The starting design was a 124-residue nanobody seated against a DUF4304 domain-containing protein from Herbaspirillum, with CDR3 making most of the contacts. Every structure and binding effect here was predicted by computer, and none was measured.

Target sequence: MIEKTKFKKIFGEVFSGSGFAKKGQRWLLPGKDAIVVVNLQKSDFAEKFYVNIGIWLRALGESEFPQENHCQIQVRLGSLFAEHVSLIDKACSLELAEQSDIDELLTILRERLVPFCRLSLTLEGLRQHAEAKLFVGALIFKQARDLLEIA

Starting nanobody: QVQLQESGGGLVQAGESLRLSCAASGGTSSINVMGWFRQAPGKEREFVASIITSNGNTYAMDFVKGRFTISRDNSKNTLYLQMNSLKPEDTAVYYCAAAKNWFDLREGGGDDYWGQGTQVTVSS

The two are predicted to dock like this:
């Protein structure tokens, strides 16, 4: 069991230490072609969080602080790294998470998610993600599919 | 809490049309996706169509494409499903659903709100 405030702090430190700018429950990383948004969404029904990632393509619209659920590319952490979905779900459940689950989540964030976000700042990096099948579980709007040349 | 109430179901003959409505109230400012699902007797609930409320983008399953149209009235917080050329296979309870995030609705993230459903019965 972990307190909500402590979880948010530990989670946020990963992104603050990696150059993201915090705004509420969002951490933003602006780049050449895109702004990446990581969002920590509190469940309305349980003591747990969801980790959402939005990628706002600058060519498709002006936004300084896009919300993740308005981005042209959206994915949930457990859908992005599906092999870890059970761990991610448990680590984000405030009443069920053990310290080892949280430590594993932080490792995933630092070693997998942050590099994913950095490569997502350019169209070329996003195309590499698509070629690597990282967007299979993502919501991608038509204009973004066209821009990234995804079928 | 978000509350959803469907209306507009009923008994119709094959080939006819129905328009379903879903009125949303309570805490709706954070909702960014709404959709319709249906469940026929003895079958699992299945997705029909959705709309992203912030930009109006819609998606509908192939089995209803061209026959059903999802739309929303932002001023009334009301979701619609226009169902044309109805077939006996469309007989089901139709449910309205709403969520903050598309993944809450699509992947069963568990953070979605549901109405009680409205019966649509299509006779041959």
């Amino acid at each position: 069991m972990i307190e909500k405030t402590k979880f948010k702090k530990i989670f946020g430190e990963v992104f603050s230490g990696s150059g993201f700018a915090k705004k509420g429950q969002r951490w933003l990383l602006p780049g050449k072609d895109a702004i990446v948004v990581v969002n920590l969404q509190k469940s309305d029904f349980a003591e747990k969080f969801y980790v959402n990632i939005g990628i706002w393509l600058r060519a498709l619209g002006e936004s300084e602080f896009p919300q993740e659920n308005h981005c042209q590319i959206q994915v949930r952490l457990g859908s992005l790294f599906a092999e870890h979905v059970s761990l991610i779900d448990k680590a984000c459940s405030l009443e069920l998470a053990e310290q080892s689950d949280i430590d594993e989540l932080l490792t995933i964030l630092r070693e997998r998610l942050v590099p994913f976000c950095r490569l997502s700042l350019t169209l070329e990096g996003l195309r590499q993600h698509a070629e690597a099948k990282l967007f299979v579980g993502a919501l991608i709007f038509k204009q973004a599919r066209d821009l990234l040349e995804i079928a | 809490q978000v509350q959803l109430q469907e209306s507009g179901g009923g008994l119709v003959q094959a080939g006819e049309s129905l328009r379903l409505s879903c009125a949303a109230s309570g805490g709706t400012s954070s909702i960014n996706v709404m959709g319709w699902f249906r469940q026929a007797p003895g079958k699992e609930r299945e997705f029909v169509a959705s709309i992203i409320t912030s930009n109006g983008n819609t998606y509908a399953m192939d089995f209803v494409k061209g026959r059903f149209t999802i739309s929303r009235d932002n001023s009334k917080n009301t979701l619609y499903l226009q169902m044309n050329s109805l077939k006996p296979e469309d007989t089901a309870v139709y449910y309205c659903a709403a969520a903050k995030n598309w993944f809450d609705l699509r992947e069963g993230g568990g953070d979605d709100y549901w109405g009680q459903g409205t019966q649509v019965t299509v006779s041959s």

Numbering ran sequentially along each chain, with no antibody scheme. In CDR3, Asp111 hydrogen-bonded to the target's Ser43, Tyr50 and Asp44 backbone and lay against its Phe45, while Tyr113 also engaged Asp44 and Phe45. The binder's Phe103 rested on the target strand from Gln74 to Arg76, and its Asp104 and Lys100 formed salt bridges with target Arg76 and Asp44, respectively. Asn32 in CDR1 met target Asn69, and CDR2 reached target His70 and Phe141. This design was the first baseline.

From what the model said, Asn32→Leu, Asp104→Arg and Asp111→Ser together likely diminished binding by a large margin. The nanobody adopted a different pose. Leu32, whose side chain cannot hydrogen-bond, no longer held target Asn69. Reversing the charge at 104 exchanged bonds to target Gln41 and Arg76 for a salt bridge with Asp44, and Ser111 only grazed that same target residue. With all three changed at once, the loss could not be apportioned.

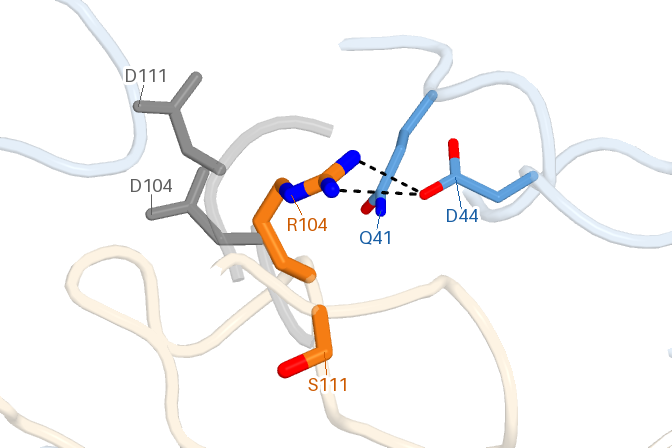
Asp111→Ser and Asp104→Arg near target Gln41 and Asp44, the old binder laid onto the new pose, with old side chains gray, new ones orange and target residues blue. Dashes in these pictures mark polar contacts in a single prediction; the description keeps to bonds found in a majority of the models.

Asp112→Tyr on the binder: predicted binding up against the baseline. Both side chains at this CDR3 position only brushed target Phe45, and the backbone hydrogen bond from binder Gly109 to target Tyr50 disappeared, so the contacts did not explain the gain. Removing a negative charge from the stretch facing target Asp44 may have helped. Tyr112 entered the baseline.

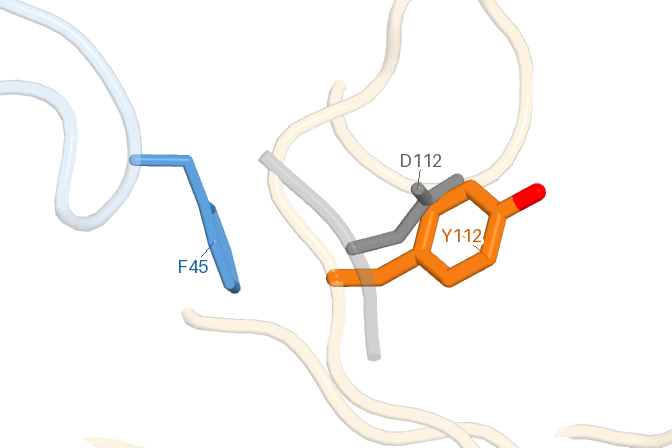
Asp112→Tyr beside target Phe45.

Were the binder to take on Tyr59→Trp and Tyr113→Arg, the expected result would be a loss of binding. The larger ring at 59, in CDR2, reached target Leu139, where tyrosine had made no lasting contact. Arg113 stayed against target Phe45 but gave up the hydrogen bond and packing with Asp44, and formed no salt bridge despite its complementary charge. That may have outweighed the new contact, and the candidate was dropped.

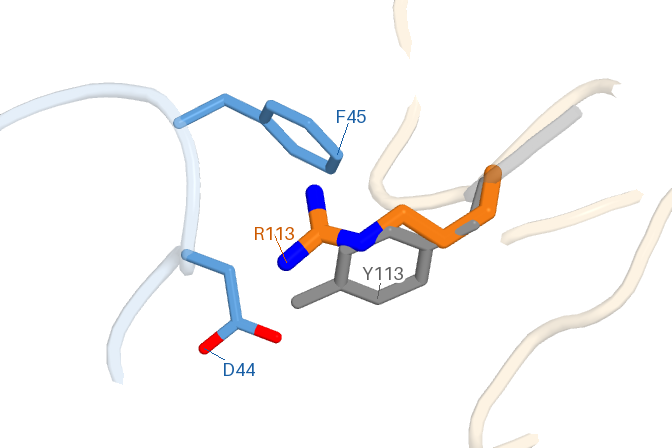
Tyr113→Arg with target Asp44 and Phe45.

By the model's account, Asn101→Ser with Asp111→Ala likely weakened binding sharply. In CDR3, Ser101 settled against target Asn69, which the asparagine had only skimmed. Ala111, with no polar side chain, kept just a backbone hydrogen bond to target Asp44 and released Ser43, Phe45 and Tyr50. The pose shifted, and although binder Trp102 and Phe103 found new packing, Asn32 and Ser54 came away from target Asn69 and His70.

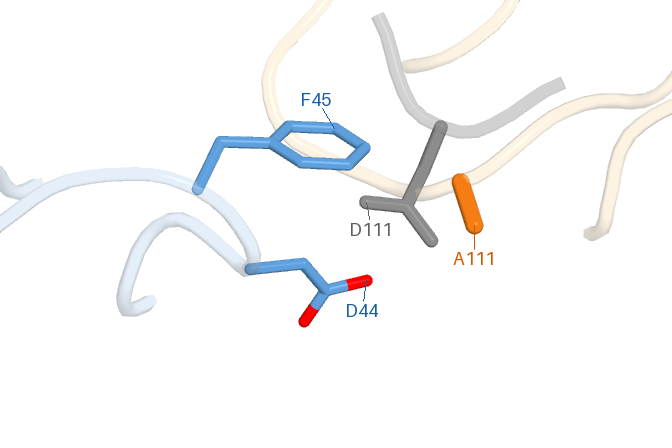
Asp111→Ala near target Asp44 and Phe45, with the old binder laid onto the new pose.

Asn57→Tyr, Phe103→Ile and Asp111→Leu on the binder: predicted binding far down from the baseline. The model could not place this candidate with confidence, so its contacts could not be read. Asn57 in CDR2 had been only marginally in touch with target Phe141. The other replacements removed the ring lying on the target's Gln74–Arg76 strand and the carboxylate serving its Ser43 and Tyr50, either of which could have been costly.

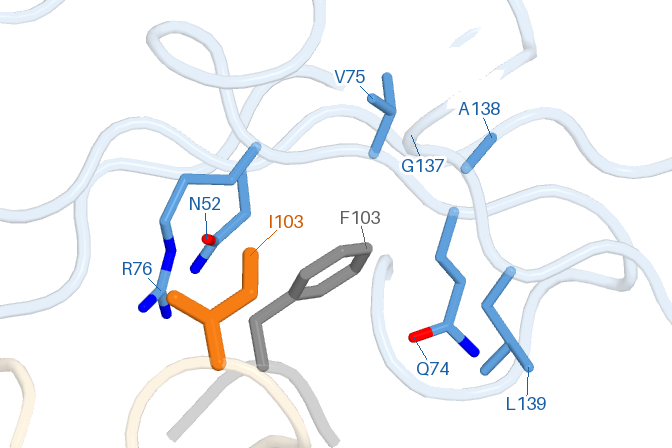
Phe103→Ile, laid onto the earlier design's pose, near target Gln74, Val75, Arg76 and Ala138.

Had the binder taken on Asn101→Tyr, Asp111→Gly and Tyr112→Ala, the modelled result would have been weaker binding. Tyr101 reached much further than asparagine, hydrogen-bonding to target Asn39 and Glu68 and packing among Gln41, Asn52, Glu68 and Asn69. Gly111, however, retained only a glancing contact with target Phe45, as did Ala112. The salt bridge from binder Lys100 to target Asp44 also went. The added contacts at 101 apparently could not cover the losses.

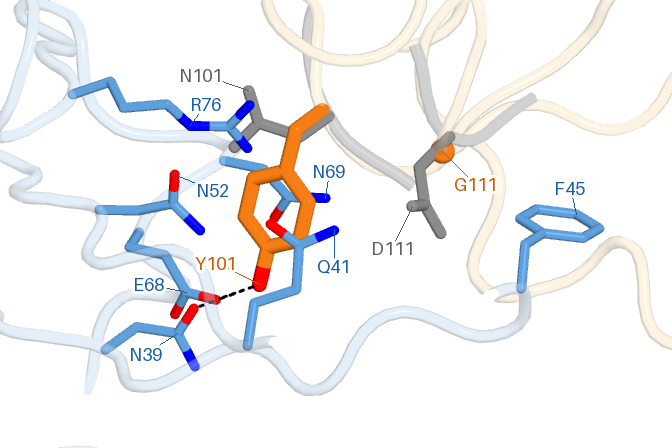
Asn101→Tyr and Asp111→Gly among target Asn39, Gln41, Phe45, Asn52, Glu68 and Asn69.

The model indicated that Ser54→Gly, Asn101→Tyr and Asp111→Thr likely reduced binding greatly. Without a side chain, position 54 in CDR2 lost target His70. Tyr101 again bonded to target Glu68, while Thr111 bonded to and leaned on Asp44 but no longer held Ser43 or Tyr50. The pose moved, suggesting that a short hydroxyl side chain was a poor substitute for the carboxylate, though its effect was not isolated.

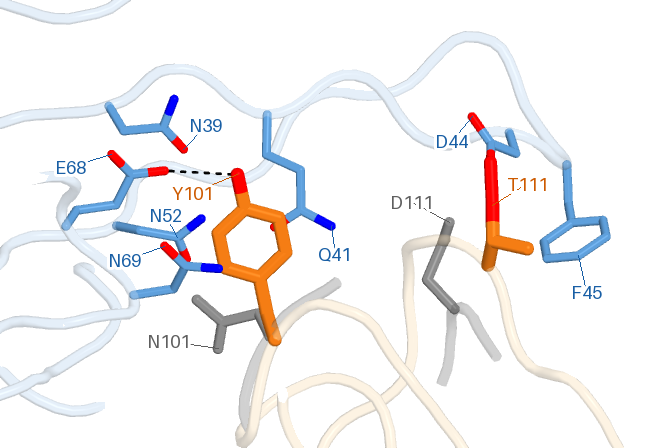
Asn101→Tyr and Asp111→Thr with target Gln41, Asp44, Glu68 and Asn69.

Asp111→Ile alone on the binder: expected binding far below the baseline. Isoleucine made only faint contact with target Asp44 and Phe45, and the hydrogen bonds were gone. The pose shifted, costing binder Asn32 and Ser54 their packing and Lys100 its salt bridge. Asp111 had sat close to the like charge of target Asp44, but this single replacement implied that its hydrogen bonds were worth more than any repulsion and helped position the whole nanobody.

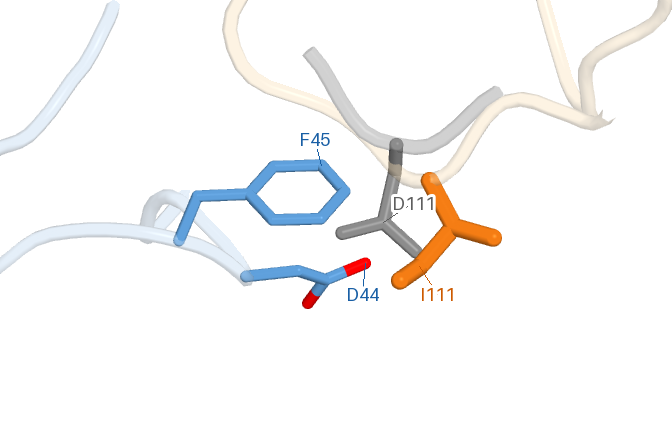
Asp111→Ile near target Asp44 and Phe45, with the old binder laid onto the new pose.

Were Ser54→Gly and Phe103→Leu introduced, the predicted result would be a decline in binding. Leu103 still covered target Gln74, Val75 and Arg76, exchanging Ala138 for Asn52. Gly54 again lost target His70, and neighbouring binder Asn55 left target Phe141. An aliphatic side chain could therefore occupy the strand site, but the decline might have come from the missing ring, the looser CDR2 or both.

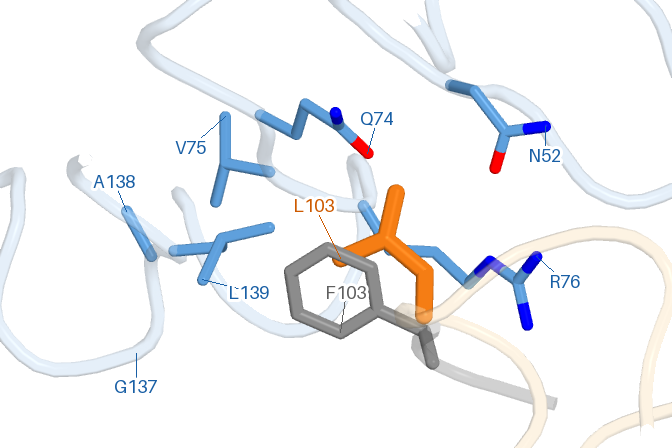
Phe103→Leu against target Asn52, Gln74, Val75 and Arg76.

According to the model, Asn101→Leu with Glu107→Arg likely lowered binding substantially. Leu101 packed against target Gln41 and Glu68 and made a backbone hydrogen bond to Asn69. In this baseline, Glu107 of CDR3 had a salt bridge with target Arg76 and a hydrogen bond to Ser79. Arginine kept neither, plausibly because it brought a like charge toward Arg76. The pose shifted too, and binder Asn32 lost its bond to the target's Asn69 backbone.

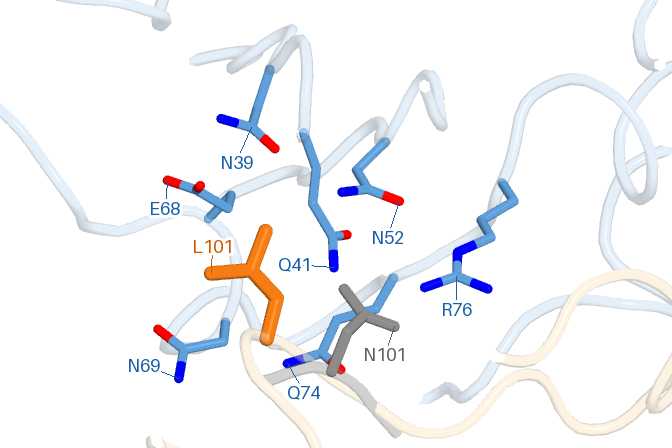
Asn101→Leu among target Gln41, Glu68 and Asn69.

Asn101→Phe and Gly109→Glu on the binder: modelled binding up over the baseline. Where asparagine had sat loosely, Phe101 packed against target Asn52, Glu68, Asn69 and Gln74. These residues are polar, but their carbon stems and flat amides can support a ring. Glu109 lay just within reach of target Tyr50, Arg76 and Ser79. CDR1 gained a backbone hydrogen bond from Ser30 to target Asn69 and packing of Asn32 on His70, although binder Lys100 lost its bridge to target Asp44. Better filling around 101 was a plausible cause, though not separable from Glu109, and both were carried forward.

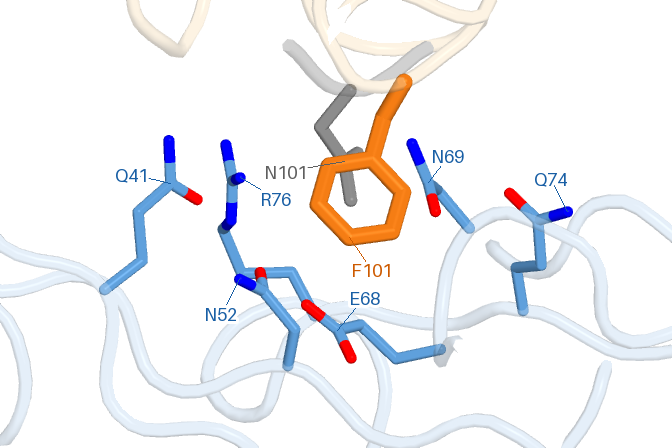
Asn101→Phe among target Asn52, Glu68, Asn69 and Gln74.

Were the binder to acquire Thr53→Trp, Glu107→Lys and Tyr112→Leu, the computed result would be an improvement in binding. Position 53 in CDR2 had no persistent target contact before or after. Neither did 107, whose glutamate had already disengaged in this baseline, which may explain why a positive charge was now tolerated. Leu112 brushed target Phe45 as tyrosine had. The only new contact was a backbone hydrogen bond between binder Glu109 and target Arg76, so the gain was largely unexplained. All three replacements joined the baseline.

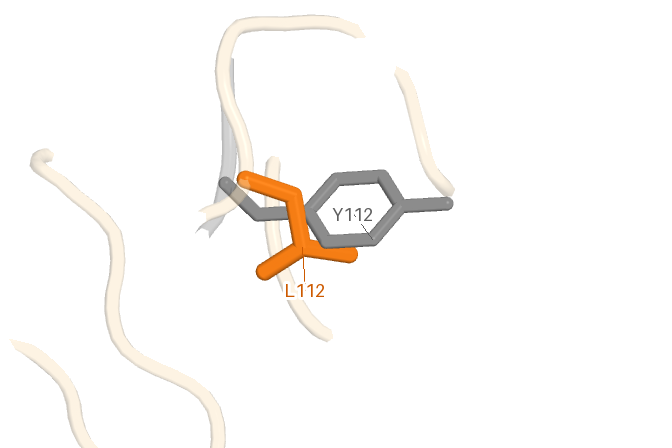
Tyr112→Leu, with no target residue near enough to be drawn.

From the model's prediction, Asn32→Lys likely diminished binding severely. Asparagine had bonded to the backbone of target Asn69 and nestled against Asn69 and His70, whereas the longer, charged lysine only skimmed Gln67 and Asn69. The pose shifted, and binder Ser30, Ile52 and Ser54 lost their contacts. New packing by binder Trp102 and a restored Lys100 bridge to target Asp44 did not compensate. This site seemed to need a compact amide.

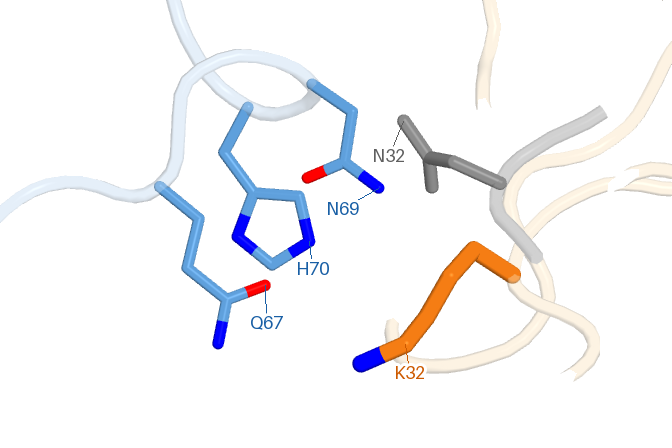
Asn32→Lys near target Gln67, Asn69 and His70.

Phe101→Arg on the binder: predicted binding steeply down against the baseline. Arginine made a salt bridge with target Glu68 and a hydrogen bond to Asn39, but lost the packing on Gln74, and binder Asn32 no longer packed on target Asn69 and His70. Confining a charge here may have cost more in lost hydration than the new bonds repaid.

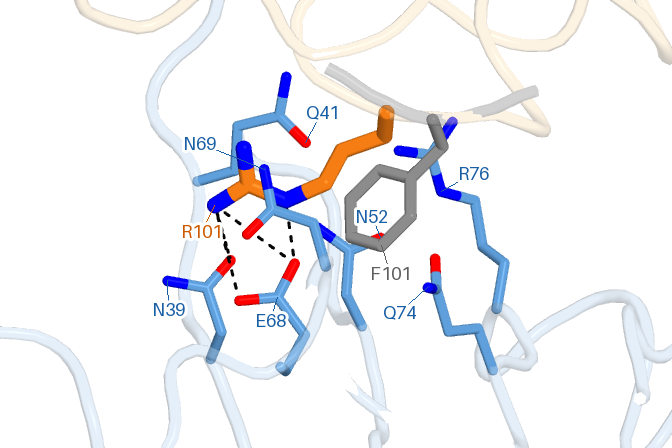
Phe101→Arg with target Asn39, Asn52, Glu68, Asn69 and Gln74.

Had Phe101→Tyr and Glu109→Ser been adopted, the expected result would have been a large loss of binding. Tyr101 hydrogen-bonded to target Asn39 and Glu68 and packed on Gln41 in place of Gln74. Ser109 lost the backbone bond to target Arg76. CDR1 loosened, with Ser30 losing its bond and Asn32 its packing. As with arginine, a polar tip bonded to target Asn39 may have disturbed the fit, though Ser109 could have shared the responsibility.

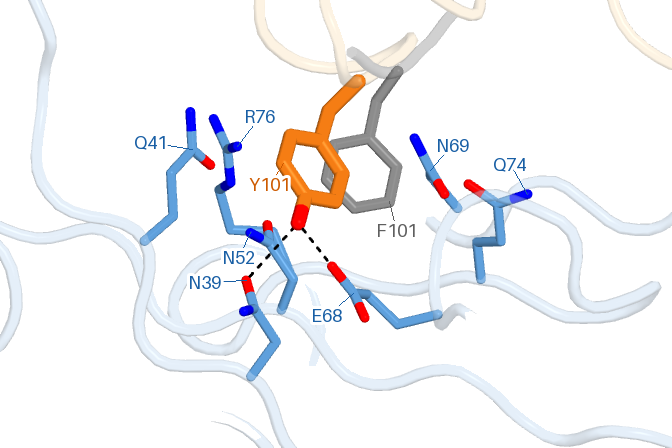
Phe101→Tyr with target Asn39, Gln41, Asn52, Glu68 and Asn69.

The best design overall carried Thr53→Trp, Asn101→Phe, Glu107→Lys, Gly109→Glu and Asp112→Leu. It was predicted to bind far better than the start, with a confidently modelled interface.

Final nanobody: QVQLQESGGGLVQAGESLRLSCAASGGTSSINVMGWFRQAPGKEREFVASIIWSNGNTYAMDFVKGRFTISRDNSKNTLYLQMNSLKPEDTAVYYCAAAKFWFDLRKGEGDLYWGQGTQVTVSS

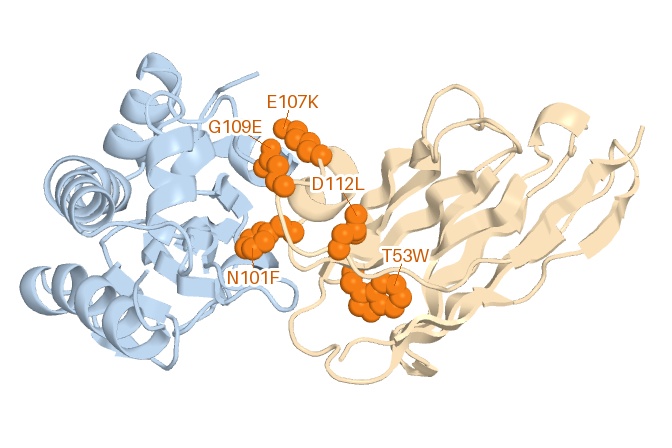
The whole final complex, with the target pale blue, the binder pale orange and side chains that differ from the start as orange spheres.

For this target, the predictions favored a binder with aspartate at 111, bonded to the target's Ser43, Asp44 backbone and Tyr50, and a compact asparagine at 32 against its Asn69 and His70. They favored phenylalanine at 101, packed among target Asn52, Glu68, Asn69 and Gln74. With less direct evidence, they supported Phe103 on the target's Gln74–Arg76 strand, Asp104 and Glu109 by its Arg76, Tyr113 at its Asp44 and Phe45, and Ser54 at its His70. Binder Lys100 ended up bridging to target Glu68 but was never varied. Positions 53 and 112 had room for large uncharged side chains. The predictions argued against giving up the carboxylate at 111, placing lysine at 32, or putting arginine and probably tyrosine at 101, even where these made new polar bonds.